# A helical minibinder against a small heat shock protein

The starting design was an 88-residue minibinder that laid three helices against a small heat shock protein, a molecular chaperone from Saccharibacillus.

Target sequence: MFQQGPFGRHAEEIFDQMAKAFGGTFGEDFADKFRERALSFRTDIYEQDGRYYLEAELPGFDKEDIDIDYTASYLTIRAVRRDGKPQDDTRRIILSERRYGEFVRRFYLEDADREGIRALLKDGVLKLDIPKKDSPGSKRILIESEE

Starting binder sequence: SEEEERARQIEGLAALKEKMKAFLDAVVEAHRRGEPLGDVSFSELANAVETYISGVRDSPHPSLRPLVDDLERHTRDNLAEVKRALGQ

Backbone model:
């Protein structure tokens, strides 16, 4: 049975309370603008039967562009989108809405077994299957892709 | 101007660093008093904070990345203290 847990509305409510507490720091609608822009790769996480499952939307990334690490109870996903600019770029930019560079998300996941993490990149979605551990030792995370 | 925007972002990052610490301190205080804000698991709090930080990382001028990195480190250090204070 899937239960409402720490990845549901509680995280949303806390985020909203932070935004309220910081009101005026960068403008009245700062948190709303950040929320709309900052989540350029959207992520769902749930826990079931002693495992974490994560799905991150990373369209257009190859597995070589993605690095996954788990240290000190934090899962870090780094994805790099290179702009492909040639050395002597003579393009006159008319519209530039794509974001380039490094995109990083960090998630607190208590007691994950780093050695047992499996990753699959398919159809622009990174999927992680993350077992919880009895001990801290783990091997490097392997990222797989289909087709 | 670009220089004025950069200066505004520097001040904004410094202010956010202080307000984030104050918010986390308020969560701990609410926990001690049994108030609703303090009735939160550390996992929920940490993930909300990390989501907010992710948005901050993407917003400032790229030359300000070291200041964003400093904010991130400071906030995570504060979160570690919160975890201890919440007994989790």
């Amino acid at each position: 049975m899937f239960q409402q847990g720490p990845f549901g509305r509680h995280a949303e409510e806390i985020f909203d309370q932070m935004a309220k507490a910081f009101g005026g720091t960068f403008g009245e609608d700062f948190a709303d603008k950040f929320r709309e822009r900052a989540l350029s790769f959207r992520t769902d996480i749930y826990e079931q039967d002693g495992r974490y499952y994560l799905e991150a939307e990373l369209p257009g990334f190859d597995k070589e562009d993605i690095d996954i690490d788990y240290t000190a109870s934090y899962l870090t996903i780094r994805a790099v989108r290179r702009d492909g600019k040639p050395q002597d770029d003579t393009r006159r930019i008319i519209l530039s809405e794509r974001r380039y560079g490094e995109f990083v998300r960090r998630f607190y996941l208590e007691d994950a077994d780093r050695e047992g993490i499996r990753a699959l990149l398919k159809d622009g979605v990174l999927k992680l299957d993350i077992p919880k551990k009895d001990s801290p030792g783990s091997k490097r995370i392997l990222i797989e892709s289909e087709e | 101007s670009e220089e004025e925007e950069r200066a505004r972002q520097i001040e904004g990052l410094a202010a956010l660093k202080e307000k984030m610490k104050a918010f986390l301190d308020a969560v701990v205080e609410a926990h001690r008093r049994g108030e609703p804000l303090g009735d939160v698991s550390f996992s929920e709090l940490a993930n909300a904070v990390e989501t907010y930080i992710s948005g901050v990382r993407d917003s400032p001028h790229p030359s300000l990345r070291p200041l964003v990195d400093d904010l991130e480190r400071h906030t995570r250090d504060n979160l570690a203290e919160v975890k201890r204070a919440l007994g989790q």

The binder's first helix rested on a hydrophobic, largely helical stretch of the target around Met18 and Phe22. Its second helix bridged that patch and the target strand running from Glu102 to Tyr108, where the third helix added charged contacts. All structures and outcomes here are computed predictions rather than measurements.

## Round 1: Val56 to Trp

Changing Val56 to Trp in the second helix was predicted to be harmless, with no real benefit. Valine had no steady partner, whereas tryptophan reached the target's Arg37. The first helix lost contacts with target Thr25 and Phe26, perhaps cancelling that gain. The starting design remained the running best.

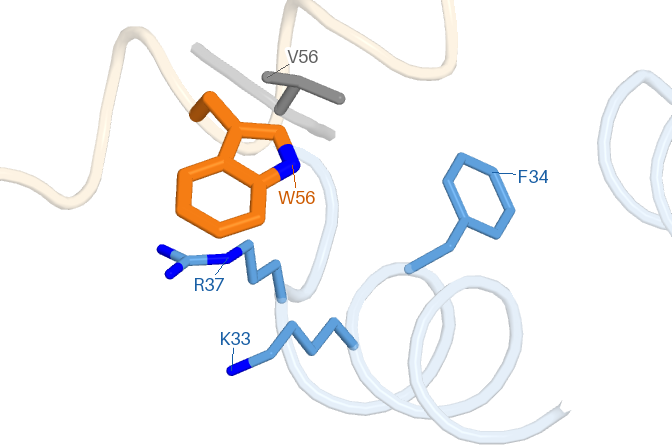
Val56 to Trp, with the old side chain gray, the new one orange, and target Lys33, Phe34 and Arg37 blue. In every panel, a dashed line is a polar contact in that particular model; some don't hold up in repeat predictions, and the text doesn't count them.

## Round 2: Lys83 to Asn

In the third helix, Lys83 to Asn was predicted to be helpful and was carried forward. Lysine had hydrogen-bonded to target Tyr108 and paired with Glu110, while asparagine only grazed Tyr108. Those losses do not explain the gain, though the binder also shifted, moving first-helix contacts toward target Phe30.

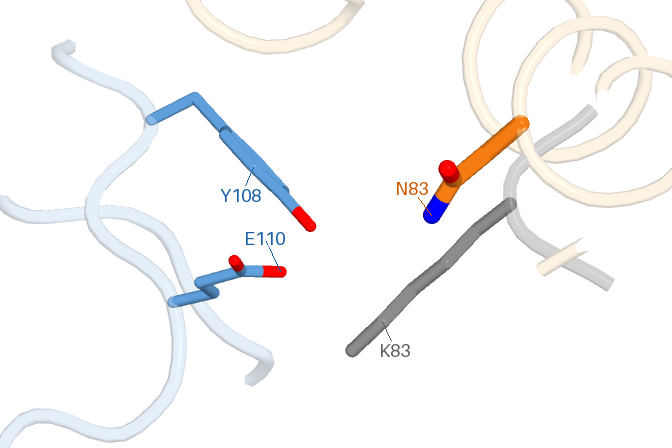
Lys83 to Asn beside target Tyr108 and Glu110.

## Round 3: Glu50 to Lys

Glu50 to Lys, in the second helix, was predicted to be very harmful and was dropped. Glutamate had leaned on target Tyr74; with lysine, the binder could not be placed reliably. A positive charge may have been unwelcome near the target's Arg106.

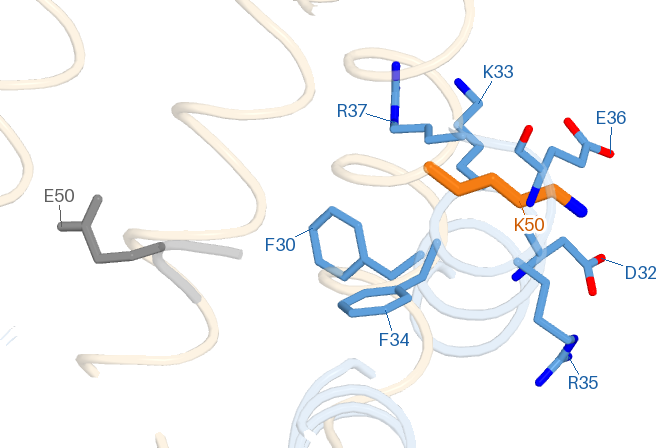
Glu50 to Lys, laid onto the earlier pose, with target Phe30, Lys33, Phe34 and Arg37.

## Round 4: Ser59 to Tyr, Pro60 to Val, Arg76 to Leu

Together, Ser59 to Tyr, Pro60 to Val and Arg76 to Leu were predicted to be helpful, giving a new running best. At the second helix's end, serine had lacked a steady contact, but tyrosine hydrogen-bonded to target Asp29 and lay against Phe30 and Lys33. The neighbouring loop valine brushed target Phe26. Leucine kept arginine's contact with target Tyr74 while removing a like charge near Arg106. The pose shifted again, and no single change could be credited.

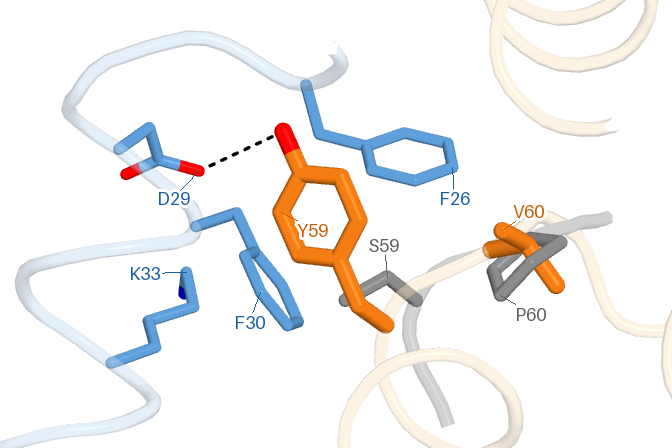
Ser59 to Tyr and Pro60 to Val near target Phe26, Asp29, Phe30 and Lys33, with the old binder laid onto the new pose.

## Round 5: Phe42 to Pro, Glu50 to Asp, Asp58 to Glu

The second helix next took Phe42 to Pro, Glu50 to Asp and Asp58 to Glu, a set predicted to be very harmful. The old residues had touched target Tyr108, Arg106, and Leu39, Ser40 and Arg99, respectively. No dependable pose emerged. Proline may have disturbed the helix, or the altered acids may have had unsuitable lengths.

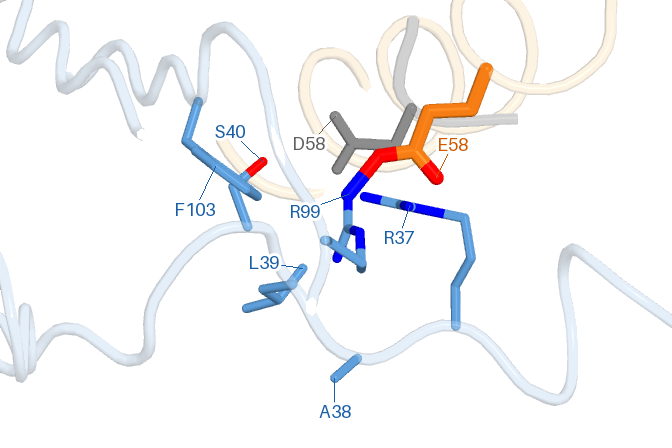
Asp58 to Glu among target Leu39, Ser40, Arg99 and Phe103.

## Round 6: Leu37 to Ala, Asp39 to Leu, Asn47 to Asp

Combining Leu37 to Ala, Asp39 to Leu and Asn47 to Asp was severely harmful in the prediction, leaving the binder's placement uncertain. The two loop residues had met target Gln17 and, faintly, His10. The helical asparagine had hydrogen-bonded to the backbone of target Tyr108. Aspartate lacks that amide donor, one possible cause among several.

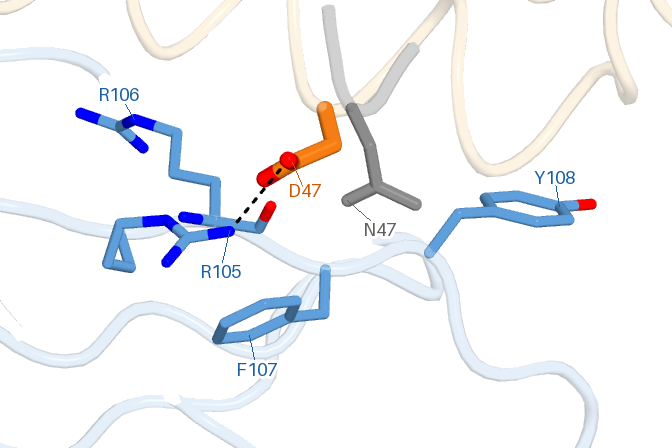
Asn47 to Asp beside target Arg105 through Tyr108.

## Round 7: Leu16 to Lys, Glu50 to Lys, Tyr52 to Trp

Leu16 to Lys, Glu50 to Lys and Tyr52 to Trp were jointly predicted to be very harmful. Leucine had covered target Phe22 and Phe26, glutamate had met Arg106, and tyrosine had nestled among Met18 and three phenylalanines. The variant found no convincing pose, but lysine at position 50 had done that alone, so the other changes could not be judged.

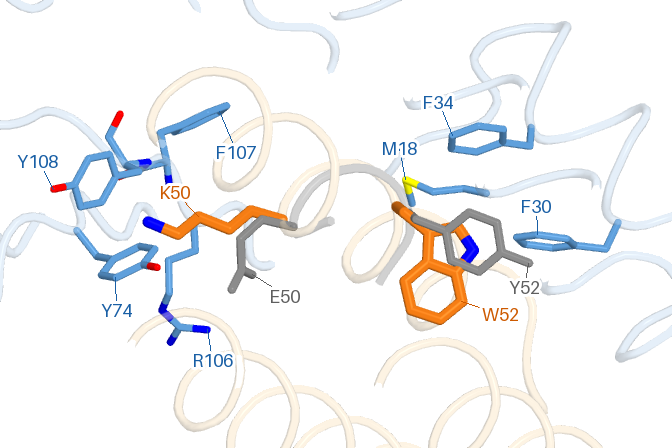
Tyr52 to Trp and Glu50 to Lys, laid onto the earlier pose, with target Met18, Phe30, Phe34, Tyr74 and Arg106.

## Round 8: Glu44 to His

Early in the second helix, Glu44 to His was predicted to be harmless but no better, and was not kept. Glutamate had skimmed target Phe7, His10, Ala11 and Ile14, while histidine settled on Ala11. Such light contact may have left room for either.

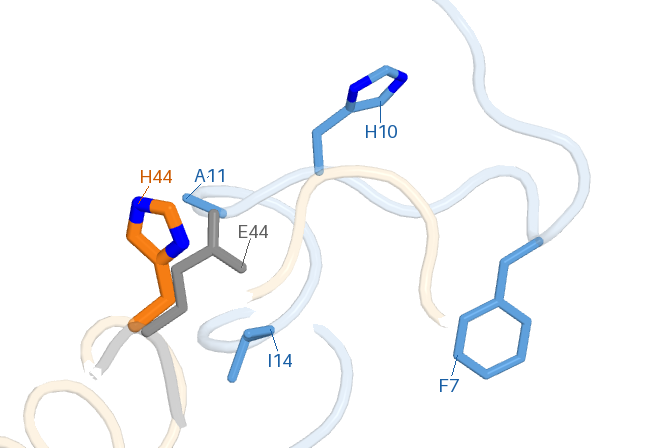
Glu44 to His near target Phe7, His10, Ala11 and Ile14.

## Round 9: Phe23 to Ala

Trimming Phe23 to Ala in the first helix was predicted to be highly harmful. The ring had spanned target Gln17, Met18 and Phe22, and without it the binder had no reliable placement. It probably served as an anchor that a methyl group could not replace.

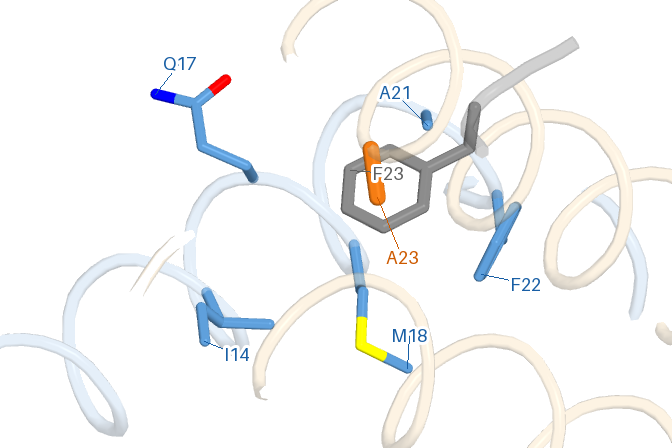
Phe23 to Ala, laid onto the earlier pose, facing target Gln17, Met18 and Phe22.

## Round 10: Lys19 to Arg, Val40 to Asp, Tyr59 to Phe

The prediction for Lys19 to Arg, Val40 to Asp and Tyr59 to Phe was a harmful one, so the running best stood. Arginine preserved lysine's contacts with target Phe22 and Thr25. In the loop, aspartate gave up valine's hold on target Ile14, while phenylalanine lost tyrosine's hydrogen bond to Asp29. Either loss could have mattered.

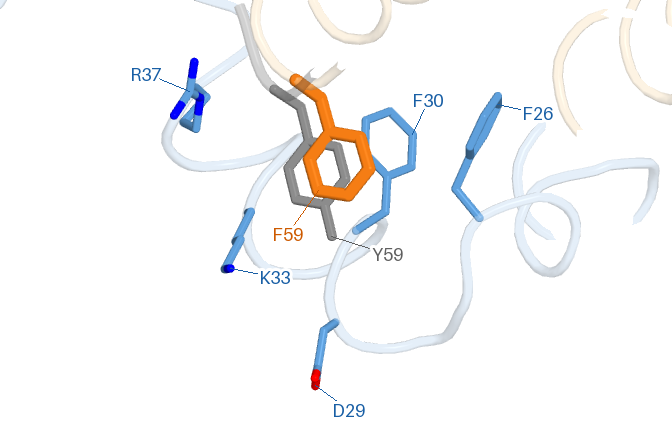
Tyr59 to Phe near target Phe26, Asp29, Phe30 and Lys33.

## Round 11: Ser54 to Asp

Ser54 to Asp, in the second helix, was predicted to be harmful. Serine had hydrogen-bonded to the backbone of target Val104; aspartate instead engaged Arg105 and the backbone of Arg106. Meanwhile, binder Arg57 lost its grip on target Glu102, suggesting that the new salt bridge cost more than it supplied.

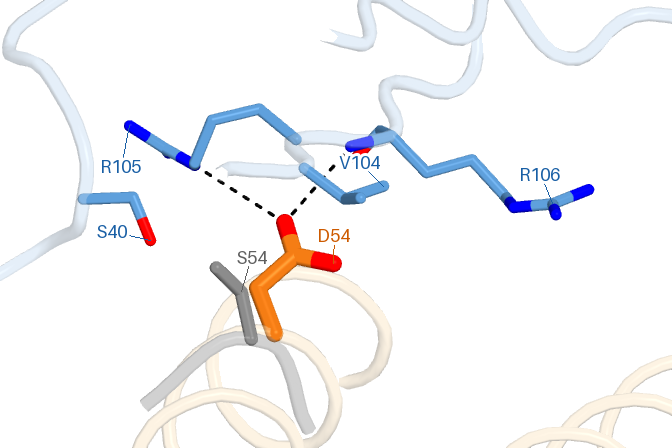
Ser54 to Asp beside target Val104, Arg105 and Arg106.

## Round 12: Glu50 to Leu

Changing Glu50 to Leu was predicted to be helpful, and this variant became the running best. Glutamate had by now rested only on target Arg106, whereas leucine reached Tyr74, Arg106 and Phe107. Despite the nearby charge, this site seemed to prefer a hydrocarbon that could fit against aromatic residues and arginine's nonpolar stem.

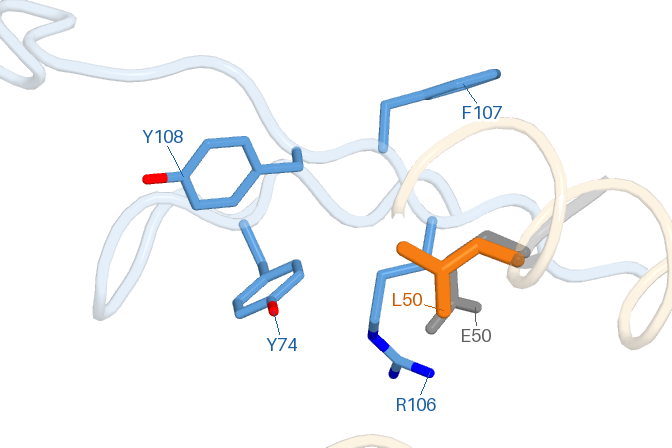
Glu50 to Leu among target Tyr74, Arg106, Phe107 and Tyr108.

## Round 13: Arg65 to His

In the third helix, Arg65 to His came out as harmless in the prediction, leaving the running best unchanged. Arginine's hydrogen bond to the backbone of target Glu102 became a glancing touch, so that bond probably contributed little.

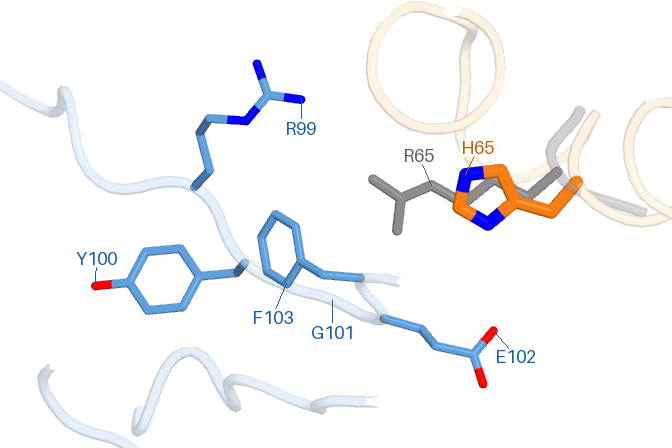
Arg65 to His alongside target Arg99 through Phe103.

## Round 14: Leu13 to Phe, Leu37 to Tyr, Leu76 to Tyr

Leu13 to Phe, Leu37 to Tyr and Leu76 to Tyr were predicted to be harmful as a group. Position 13 still met target Phe26, position 37 lost its faint contacts, and position 76 kept target Tyr74 while adding a hydrogen bond to Arg106. Binder Thr51 also parted from target Phe7 and Phe34, but the contacts offered no clear cause.

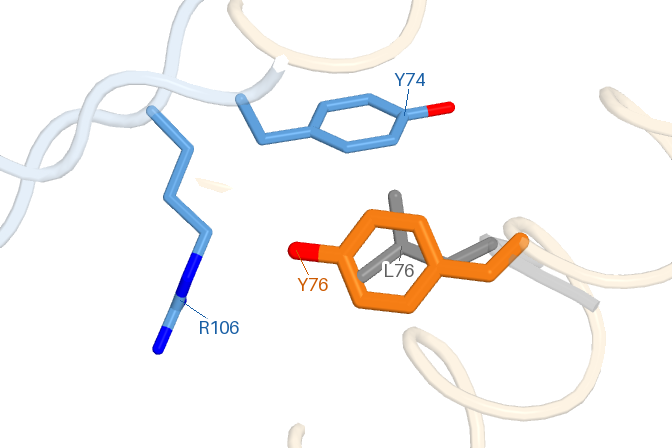
Leu76 to Tyr beside target Tyr74 and Arg106.

## Round 15: Leu50 to Asp

Leu50 to Asp was predicted to be very harmful and was set aside. Aspartate retained target Arg106 but lost Tyr74 and Phe107. Alongside glutamate and lysine, it suggested that this position rewarded nonpolar bulk, tolerated a longer acid, and suffered from a short acid or a positive charge.

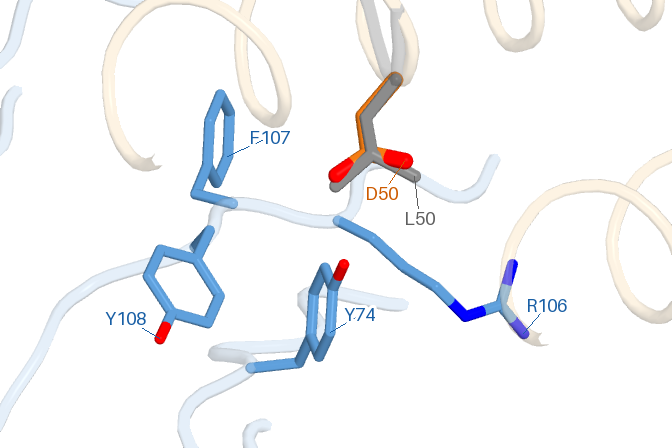
Leu50 to Asp with target Tyr74, Arg106, Phe107 and Tyr108.

## Round 16: Leu76 to Asp, Leu79 to Phe, Asn83 to Lys

The third helix received Leu76 to Asp, Leu79 to Phe and Asn83 to Lys, which together were predicted to be helpful and were kept. Aspartate traded target Tyr74 for a salt bridge with Arg106, while phenylalanine firmed up a marginal contact with Tyr74. Lysine regained its hydrogen bond to target Tyr108. Since removing that lysine had earlier helped, its return could not be assumed to explain the gain.

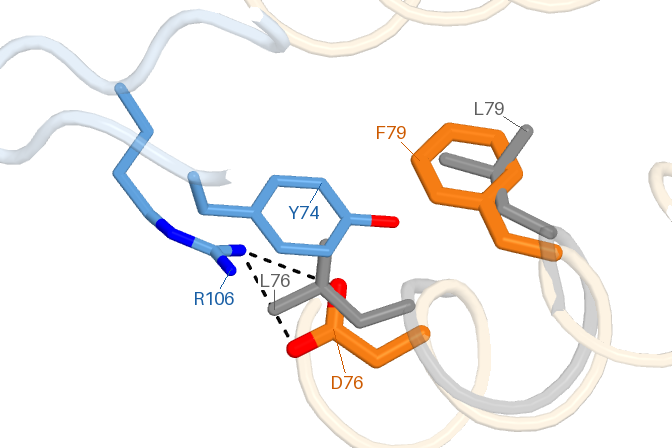
Leu76 to Asp and Leu79 to Phe beside target Tyr74 and Arg106.

## The resulting design and the target's preferences

Round 16 gave the overall best design, predicted to bind far better than the start. It carried Glu50 to Leu, Ser59 to Tyr, Pro60 to Val, Arg76 to Asp and Leu79 to Phe.

Final binder sequence: SEEEERARQIEGLAALKEKMKAFLDAVVEAHRRGEPLGDVSFSELANAVLTYISGVRDYVHPSLRPLVDDLERHTDDNFAEVKRALGQ

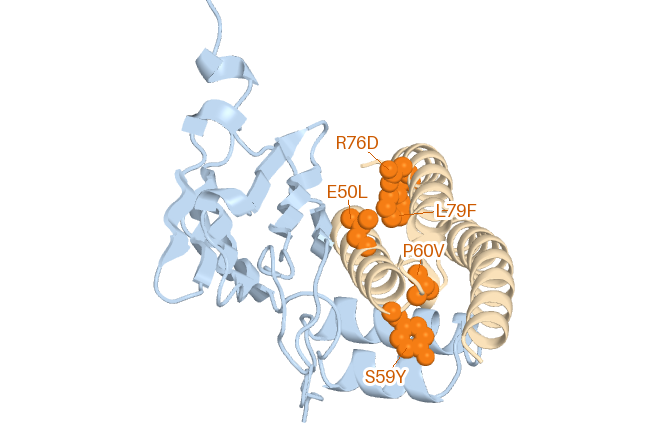
The final complex, with the target pale blue, the binder pale orange, and side chains differing from the start as orange spheres.

The predictions favored hydrophobic cover on two target patches. Around target Met18 and Phe22, the binder's large Phe23 ring had the clearest support, accompanied by Leu16 and Tyr52. Around target Tyr74 and Phe107, nonpolar Leu50 was preferred. Binder Tyr59, Asp76 and Phe79 belonged to favored combinations, while Asn47, Ser54, Arg57 and Asp58 supplied polar links to the target's strand and loops.

The predictions argued against shrinking binder position 23, placing lysine or aspartate at 50, or making 54 an aspartate. A nearby target arginine was not reason enough to add an acid, particularly where doing so sacrificed hydrophobic packing or a neighbouring salt bridge.